# Nanobody edits against a zinc-ribbon 15 protein

The starting design was a 113-residue nanobody (VHH) that had no well-defined position on its target, a zinc-ribbon 15 domain-containing protein from *Aurantiacibacter gangjinensis*. The target sequence may cover only one domain of that protein.

Target sequence: MFNTIRMGHKRLDTISAYMSYGSKLTIKCLSCGHRIELDPAKTYWFFIKRRWSTKILDAKRRFRCSECDQKRIDIYPGGLV

Starting nanobody: QVQLQESGGGLVQPGGSLRLSCAASGTGIKIDLMGWYRQAPGKERELVASIIGGPFKMYAESVEGRFTISRDNVKNTLYLQMNSLKPEDTAMYYCRDDDTESWGQGTQVTVSS

The two are predicted to dock like this:
């Protein structure tokens, strides 16, 4: 099941969609519950500079929890910017 | 401005291990984005591993499972533990603070018999 979120008429399926909507990205470890909110513009440019896919489903695979070392990651809307 | 100094590079045989250190000064208590990059001769600098906001980290696919990034907030030091080294890992390794865009001077890692 893909983790695609709708906000009104917008799909939040890319980092740039979060940037356009004005939402931070919440990165959560599903194994141990640690989470942070990342700025969408900074995250977008971090991925672009590295030529990484900015689709949320692909972006999840780039994160690893440093507490439990698991790659069970969810990305969903955080606070508005 | 962050000042970064790498150490721990050297010559190692294939299959060997090295631990790189990056001493940071001038940083505040929070470190949002710090990472290790490498550049082999004739190639562009590439990300090896990065810490993201403290509770998360990222690795290049070529090093996942072999390298471990970590930090010591008391010593303000970023580490890269490199295991199962391959000749393809030969490069100059740089520490970078992605938030301030500061680079260290680099430390050479050479994997050769």
């Amino acid at each position: 099941m893909f983790n695609t979120i709708r906000m009104g008429h917008k799909r939040l399926d890319t980092i740039s969609a979060y940037m356009s909507y004005g939402s931070k990205l919440t990165i959560k470890c599903l194994s141990c519950g640690h989470r942070i909110e990342l700025d969408p513009a900074k995250t977008y440019w971090f991925f672009i500079k590295r030529r990484w896919s900015t689709k949320i489903l692909d972006a999840k695979r780039r994160f690893r929890c440093s507490e439990c070392d698991q790659k069970r990651i969810d990305i969903y809307p955080g606070g508005l910017v | 401005q962050v000042q970064l100094q790498e150490s721990g590079g050297g010559l190692v045989q294939p299959g060997g291990s090295l631990r790189l250190s990056c001493a940071a000064s001038g940083t505040g208590i929070k470190i949002d984005l710090m990472g290790w990059y490498r550049q082999a001769p004739g190639k562009e600098r590439e990300l090896v591993a990065s810490i993201i906001g403290g509770p998360f980290k990222m690795y290049a696919e070529s090093v996942e499972g072999r390298f471990t990034i970590s930090r010591d907030n008391v010593k303000n030091t970023l580490y890269l533990q490199m295991n199962s080294l391959k000749p393809e890992d030969t490069a100059m390794y740089y520490c970078r603070d992605d938030d301030t865009e500061s680079w260290g001077q680099g430390t050479q890692v050479t994997v050769s018999s």

All structures were computed, so every effect on binding is a prediction and not a measurement. Residues are numbered sequentially along each chain, with no antibody numbering scheme. Each variant was built from the best design so far, called the incumbent, and compared with it. All edits were to the binder.

## Variant 1: F56A

F56A, in CDR2, ranked worse than the starting design and was dropped. The edit cut a large aromatic side chain back to a methyl group. Neither design could be placed reliably on the target, so no particular lost contact could be blamed.

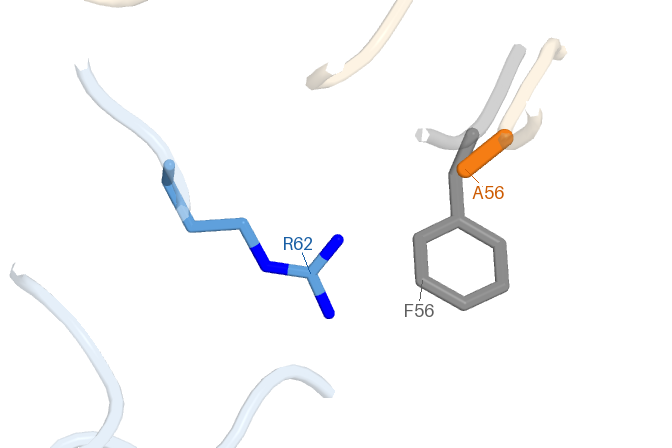
F56A near target R62, with the old binder laid onto the new pose; in close-ups the old side chain is gray, the new one orange and target residues blue. The close-ups each come from a single predicted structure, whose polar contacts are dashed; the text counts only contacts that most of the models share.

## Variant 2: G54D and F56R

Together, G54D and F56R were predicted to be deleterious, and neither was kept. They put charges into CDR2 in place of a flexible glycine and a hydrophobic ring. The binding mode stayed uncertain, and the effects of the two edits could not be separated.

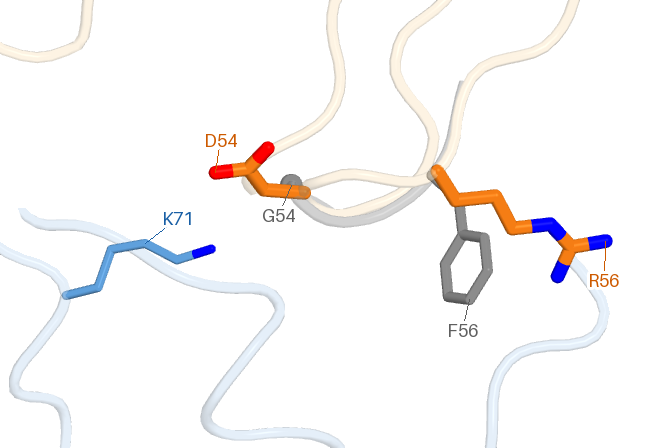
G54D and F56R with target K71, the old binder overlaid on the new pose.

## Variant 3: M58I

M58I was predicted to be neutral, so the starting design remained the incumbent. A flexible hydrophobic side chain in CDR2 became a shorter, branched one. With no settled pose before or after, there were no dependable contacts to compare.

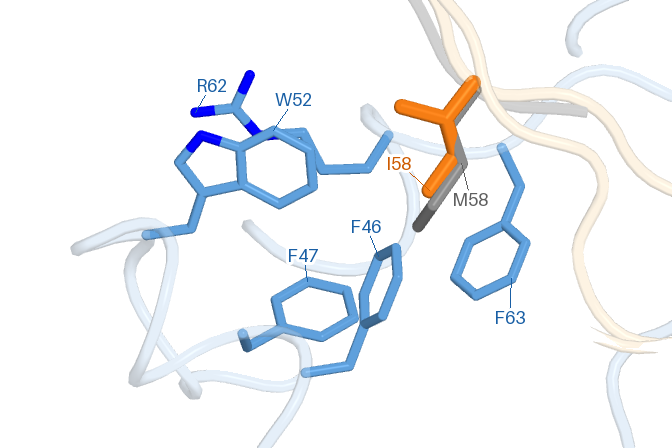
M58I among target F46, F47, W52, R62 and F63.

## Variant 4: M58Q

The M58Q variant scored below the incumbent and was set aside. Glutamine has roughly the reach of methionine but ends in a polar amide. Since isoleucine had been tolerated, this suggested a preference for hydrophobic residues at position 58, though the pose was too uncertain to show why.

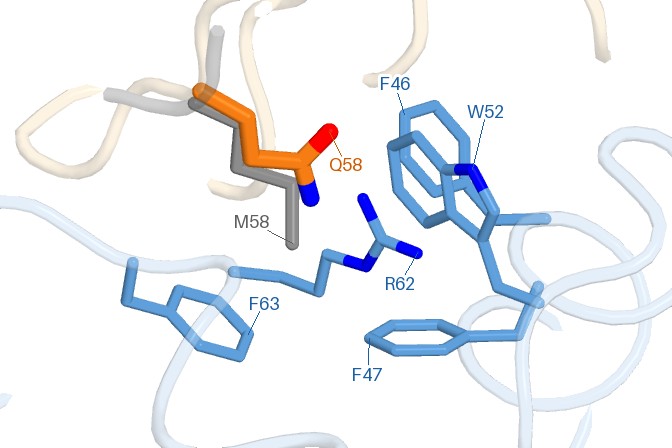
M58Q beside target F46, F47, W52, R62 and F63.

## Variant 5: Y59L

With Y59L, the nanobody ranked about level with the incumbent, and the edit was not adopted. Leucine kept this CDR2 position hydrophobic while removing the ring and its hydroxyl. The binder's placement remained unresolved.

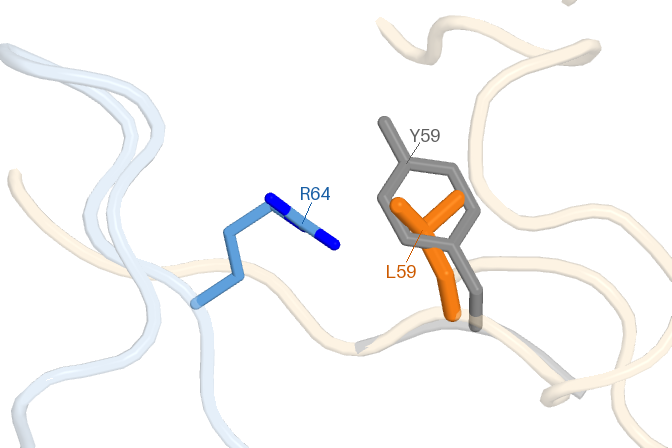
Y59L next to target R64.

## Variant 6: F56V

F56V was expected to hurt and was discarded. Valine offers more hydrophobic surface than alanine, but much less than phenylalanine. No trustworthy contacts were available, although the result suggested that a small nonpolar group was not enough here.

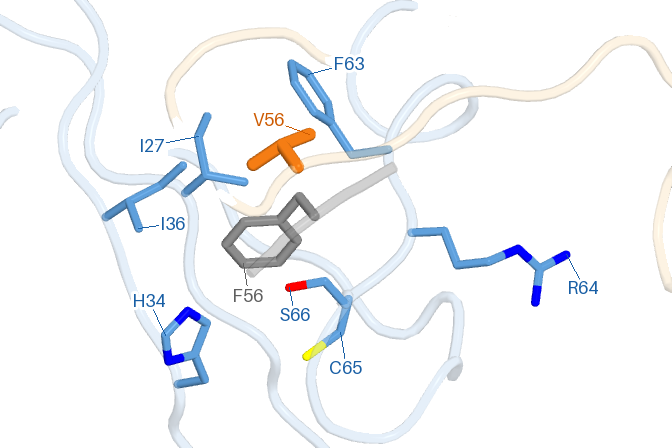
F56V with target I27, H34, I36, F63, R64, C65 and S66.

## Variant 7: Y59N

Y59N scored about the same as the incumbent, which stayed in place. Both a small polar residue and a hydrophobic one had now stood in for the tyrosine. Position 59 therefore seemed permissive, at least in a binder that lacked a defined pose.

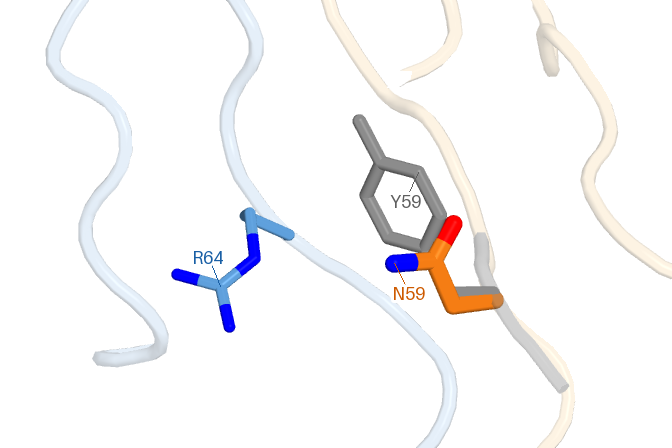
Y59N alongside target R64.

## Variant 8: F56I and D98F

The variant combining F56I in CDR2 with D98F in CDR3 was expected to be a weaker binder and was not pursued. It took an aromatic ring from one loop and replaced an acidic group with a ring in the other. The result matched the earlier edits at position 56, but D98F may have contributed, and no reliable interface emerged to settle the matter.

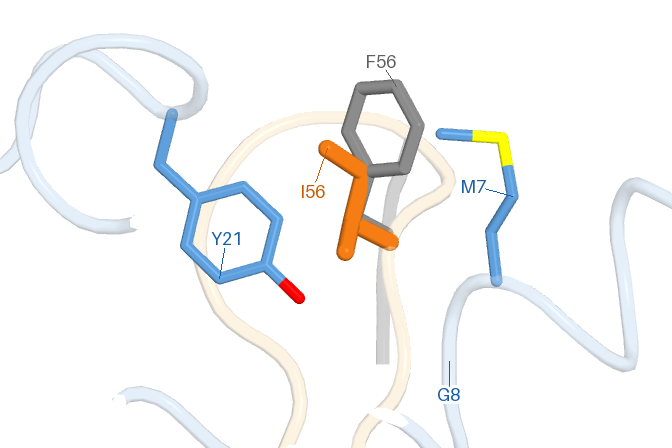
F56I with target M7, G8 and Y21, the old binder superimposed on the new pose.

## Variant 9: F56T

F56T ranked worse, leaving the starting design as the incumbent. Threonine is small, branched and partly polar, and the docking was again ambiguous. Every variant lacking F56 had so far lost ground, which implied that the ring's size or flat shape mattered.

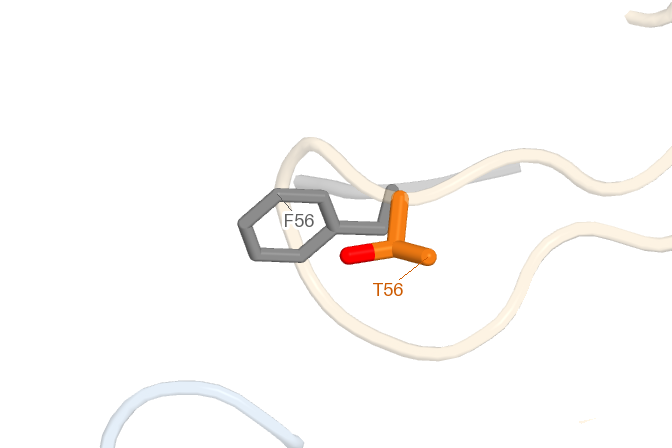
F56T with the old binder laid onto the new pose and no target residue near enough to draw.

## Variant 10: K57L

K57L scored far above the starting design and became the incumbent. The nanobody now took up a well-defined position. The backbone of L57, in CDR2, hydrogen-bonded to the backbone of target R64, and the residue rested against target S66.

A backbone bond does not itself require leucine, so the side chain probably acted indirectly. This face of the target is rich in basic residues, including R62, R64 and K71. Removing the lysine's positive charge may have eased repulsion and let the two backbones meet.

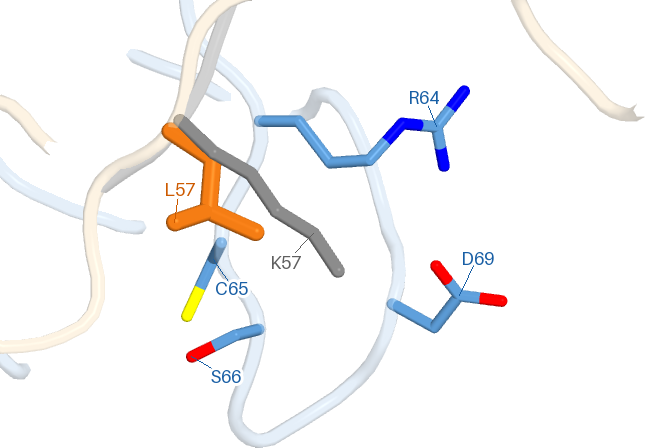
K57L with target R64, C65, S66 and D69.

## Variant 11: M58I

Made on the new incumbent, M58I was predicted to be beneficial and was carried forward. Methionine had lain against target F46, F47, W52, R62 and F63. Isoleucine stayed in contact with W52, R62 and F63 but gave up F46 and F47.

Wider contact therefore did not explain the gain. A stiffer, β-branched side chain may have steadied the backbone next to L57. The same edit had been neutral in the starting design, so its value apparently depended on K57L being present.

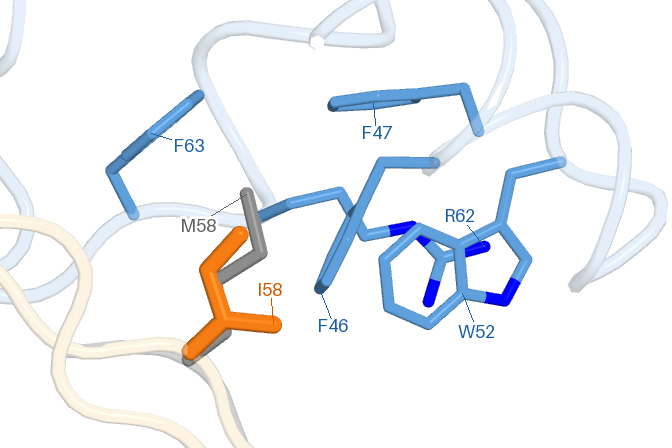
M58I facing target F46, F47, W52, R62 and F63.

## Variant 12: I52L

I52L ranked far worse than the incumbent and was rejected. In CDR2, I52 had touched target L38 and F63. Leucine held on to F63 but exchanged L38 for F46. That shift alone hardly accounted for so large a drop. Because the two residues are isomers, the likely issue was shape, with the branch point moving one carbon farther from the backbone.

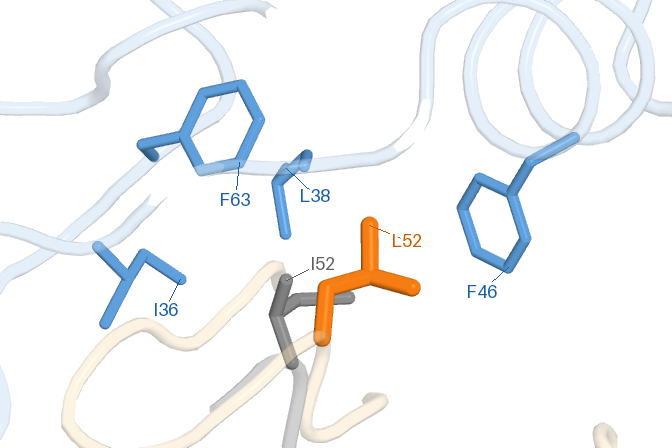
I52L among target I36, L38, F46 and F63.

## Variant 13: D32E and I52V

The pair D32E and I52V was expected to help, and both edits joined the incumbent. Position 32, in CDR1, made no consistent contact with the target as either aspartate or glutamate. V52 still met target F63 but no longer reached L38.

Valine shares isoleucine's β-branch, which may be why it was accommodated where leucine was not. The contacts gave no clear reason for the improvement, however, and neither edit could be credited alone.

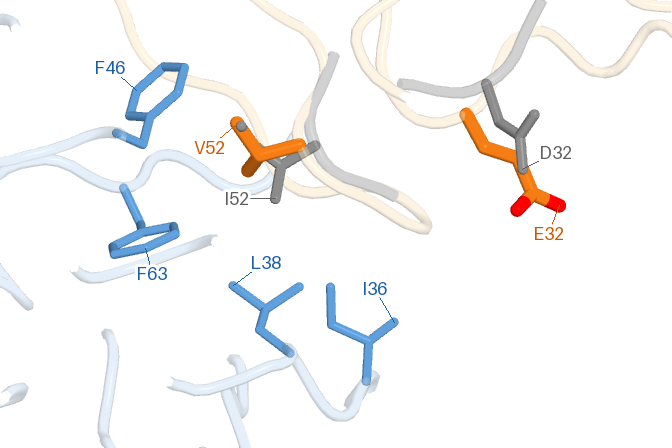
I52V and D32E with target I36, L38, F46 and F63.

## Variant 14: G53K

G53K scored below the incumbent, so the glycine stayed. This CDR2 residue had only grazed target I36. Lysine lay against target I36 and L38, and binder V52 also came into contact with L38.

The added contact evidently came at a cost. A charged side chain is a poor partner for these aliphatic residues, and the loop may also have relied on backbone angles that glycine adopts most easily.

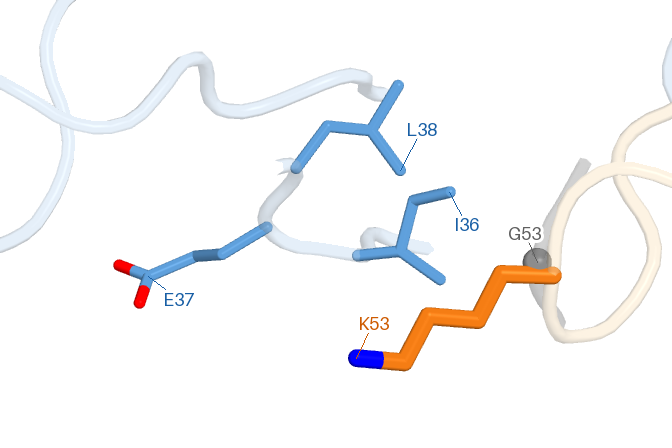
G53K beside target I36, E37 and L38.

## Variant 15: S50M and F56W

Combining S50M with F56W was predicted to be strongly deleterious, and both were dropped. S50, in CDR2, had made only glancing contact with target F46. F56 had been nestled among target I27, K28, C29, H34, R35, I36, C65 and I73. After the edits, the binder no longer had a dependable pose.

Tryptophan may have been too large for a site that fitted phenylalanine closely, or methionine may have crowded target F46. The variant did not distinguish between these explanations.

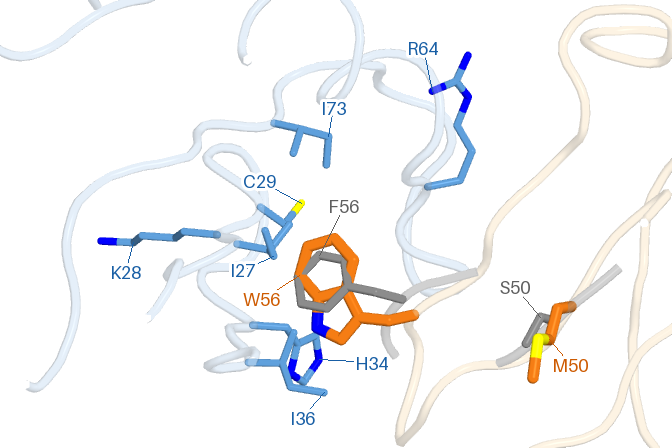
F56W and S50M with target I27, K28, C29, H34, I36, R64 and I73.

## Variant 16: G53L and L57P

With G53L and L57P, the nanobody was expected to be a much weaker binder, and the incumbent stood. L53 leaned on target L38, whereas glycine had brushed I36. P57 kept the backbone hydrogen bond to target R64 and the contact with S66.

The surrounding interface rearranged. Binder L47 gained contact with target R50, and binder Y59 formed backbone hydrogen bonding with target R62. Meanwhile, binder V52 lost target F63, and binder P55 lost target C65 and E67. Removing a glycine and adding a proline plausibly distorted CDR2, though either edit could have dominated.

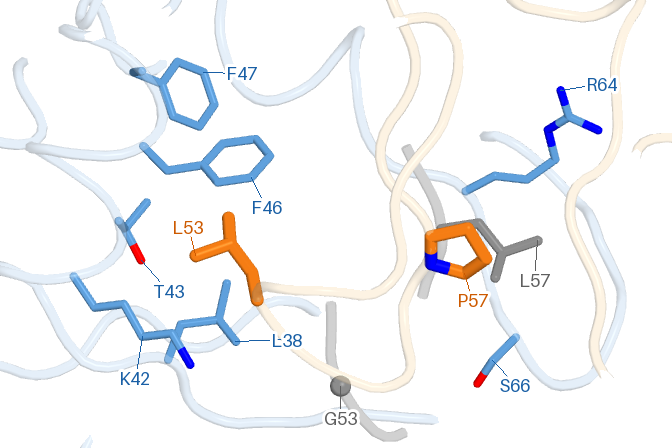
L57P and G53L with target L38, K42, T43, F46, F47, R64 and S66.

## Variant 17: L33F

L33F ranked better and was taken into the incumbent. The leucine in CDR1 had made no persistent contact, whereas phenylalanine reached F46 on a target helix. Other binder residues also closed in on that region: L47 met target R50, S50 met F46, and I58 met F47. The longer aromatic side chain probably filled a gap beside the ring of F46 and seated the nanobody more snugly along the helix.

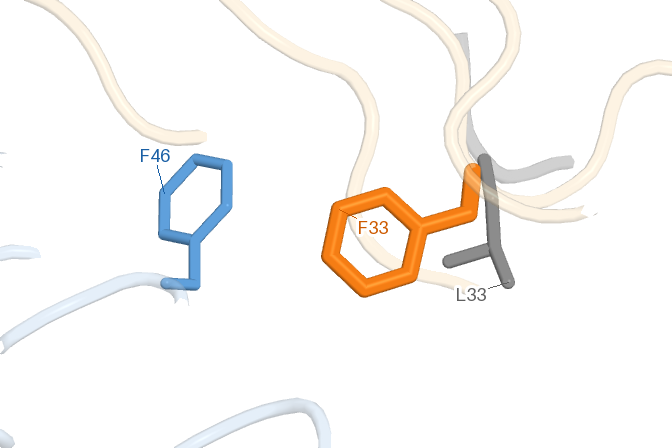
L33F next to target F46.

## Variant 18: I58L and D98M

The variant carrying I58L and D98M scored far below the incumbent and was abandoned. I58 had been tucked against target F46, F47, W52, R62 and F63, while D98 in CDR3 had only skimmed F46. The edited nanobody could not be positioned with confidence.

The central location of I58 made the change in its shape a reasonable suspect. Losing a negative charge near a basic target could also have mattered, and neither edit was tested alone.

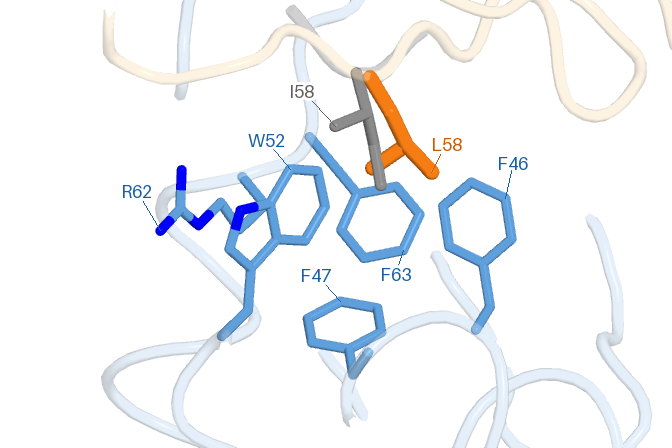
I58L amid target F46, F47, W52, R62 and F63.

## The resulting design

The best design overall was variant 17, which carried D32E, L33F, I52V, K57L and M58I. It ranked far better than the start, and its interface was predicted with confidence.

Final nanobody: QVQLQESGGGLVQPGGSLRLSCAASGTGIKIEFMGWYRQAPGKERELVASIVGGPFLIYAESVEGRFTISRDNVKNTLYLQMNSLKPEDTAMYYCRDDDTESWGQGTQVTVSS

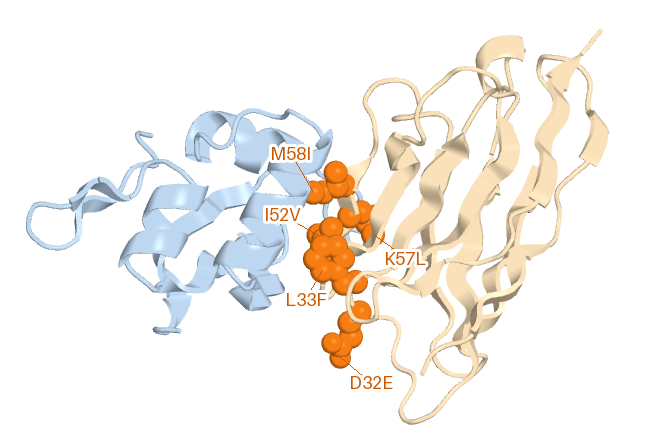
The whole final complex, with the target pale blue, the binder pale orange and side chains that differ from the start as orange spheres.

## What this target wants from a binder

The predictions favored an interface carried by a hydrophobic CDR2. Binder F56 sat against the target's strands around I27, H34 and I36, and every variant that replaced it ranked worse. Next to it, binder P55 and L57 formed backbone hydrogen bonds with target S66 and R64, respectively. Leucine in place of lysine at position 57 gave the largest predicted gain.

Compact, β-branched side chains were favored near target F63: valine or isoleucine at binder position 52, and isoleucine at 58. In CDR1, phenylalanine at 33 extended the hydrophobic surface to target F46. Position 59 looked tolerant, but was varied only before the pose had settled.

Around this core, binder acids formed modeled salt bridges with the target's basic residues: E44 with R51, E64 with R64 and K71, and D99 with K42. Framework Y37 hydrogen-bonded to target R50, while binder R96 lay close to the like charge of target K49. These binder positions were never edited, so their importance was inferred from structure alone.

The predictions argued against lysine at 53 or 57, leucine at 52, glutamine at 58 and smaller residues at 56. F56W, L57P and I58L also deserve caution, though each was tried only alongside another edit. Overall, the models favored keeping G53 and F56 and choosing nonpolar side chains for their fit, since extra contact alone did not reliably help.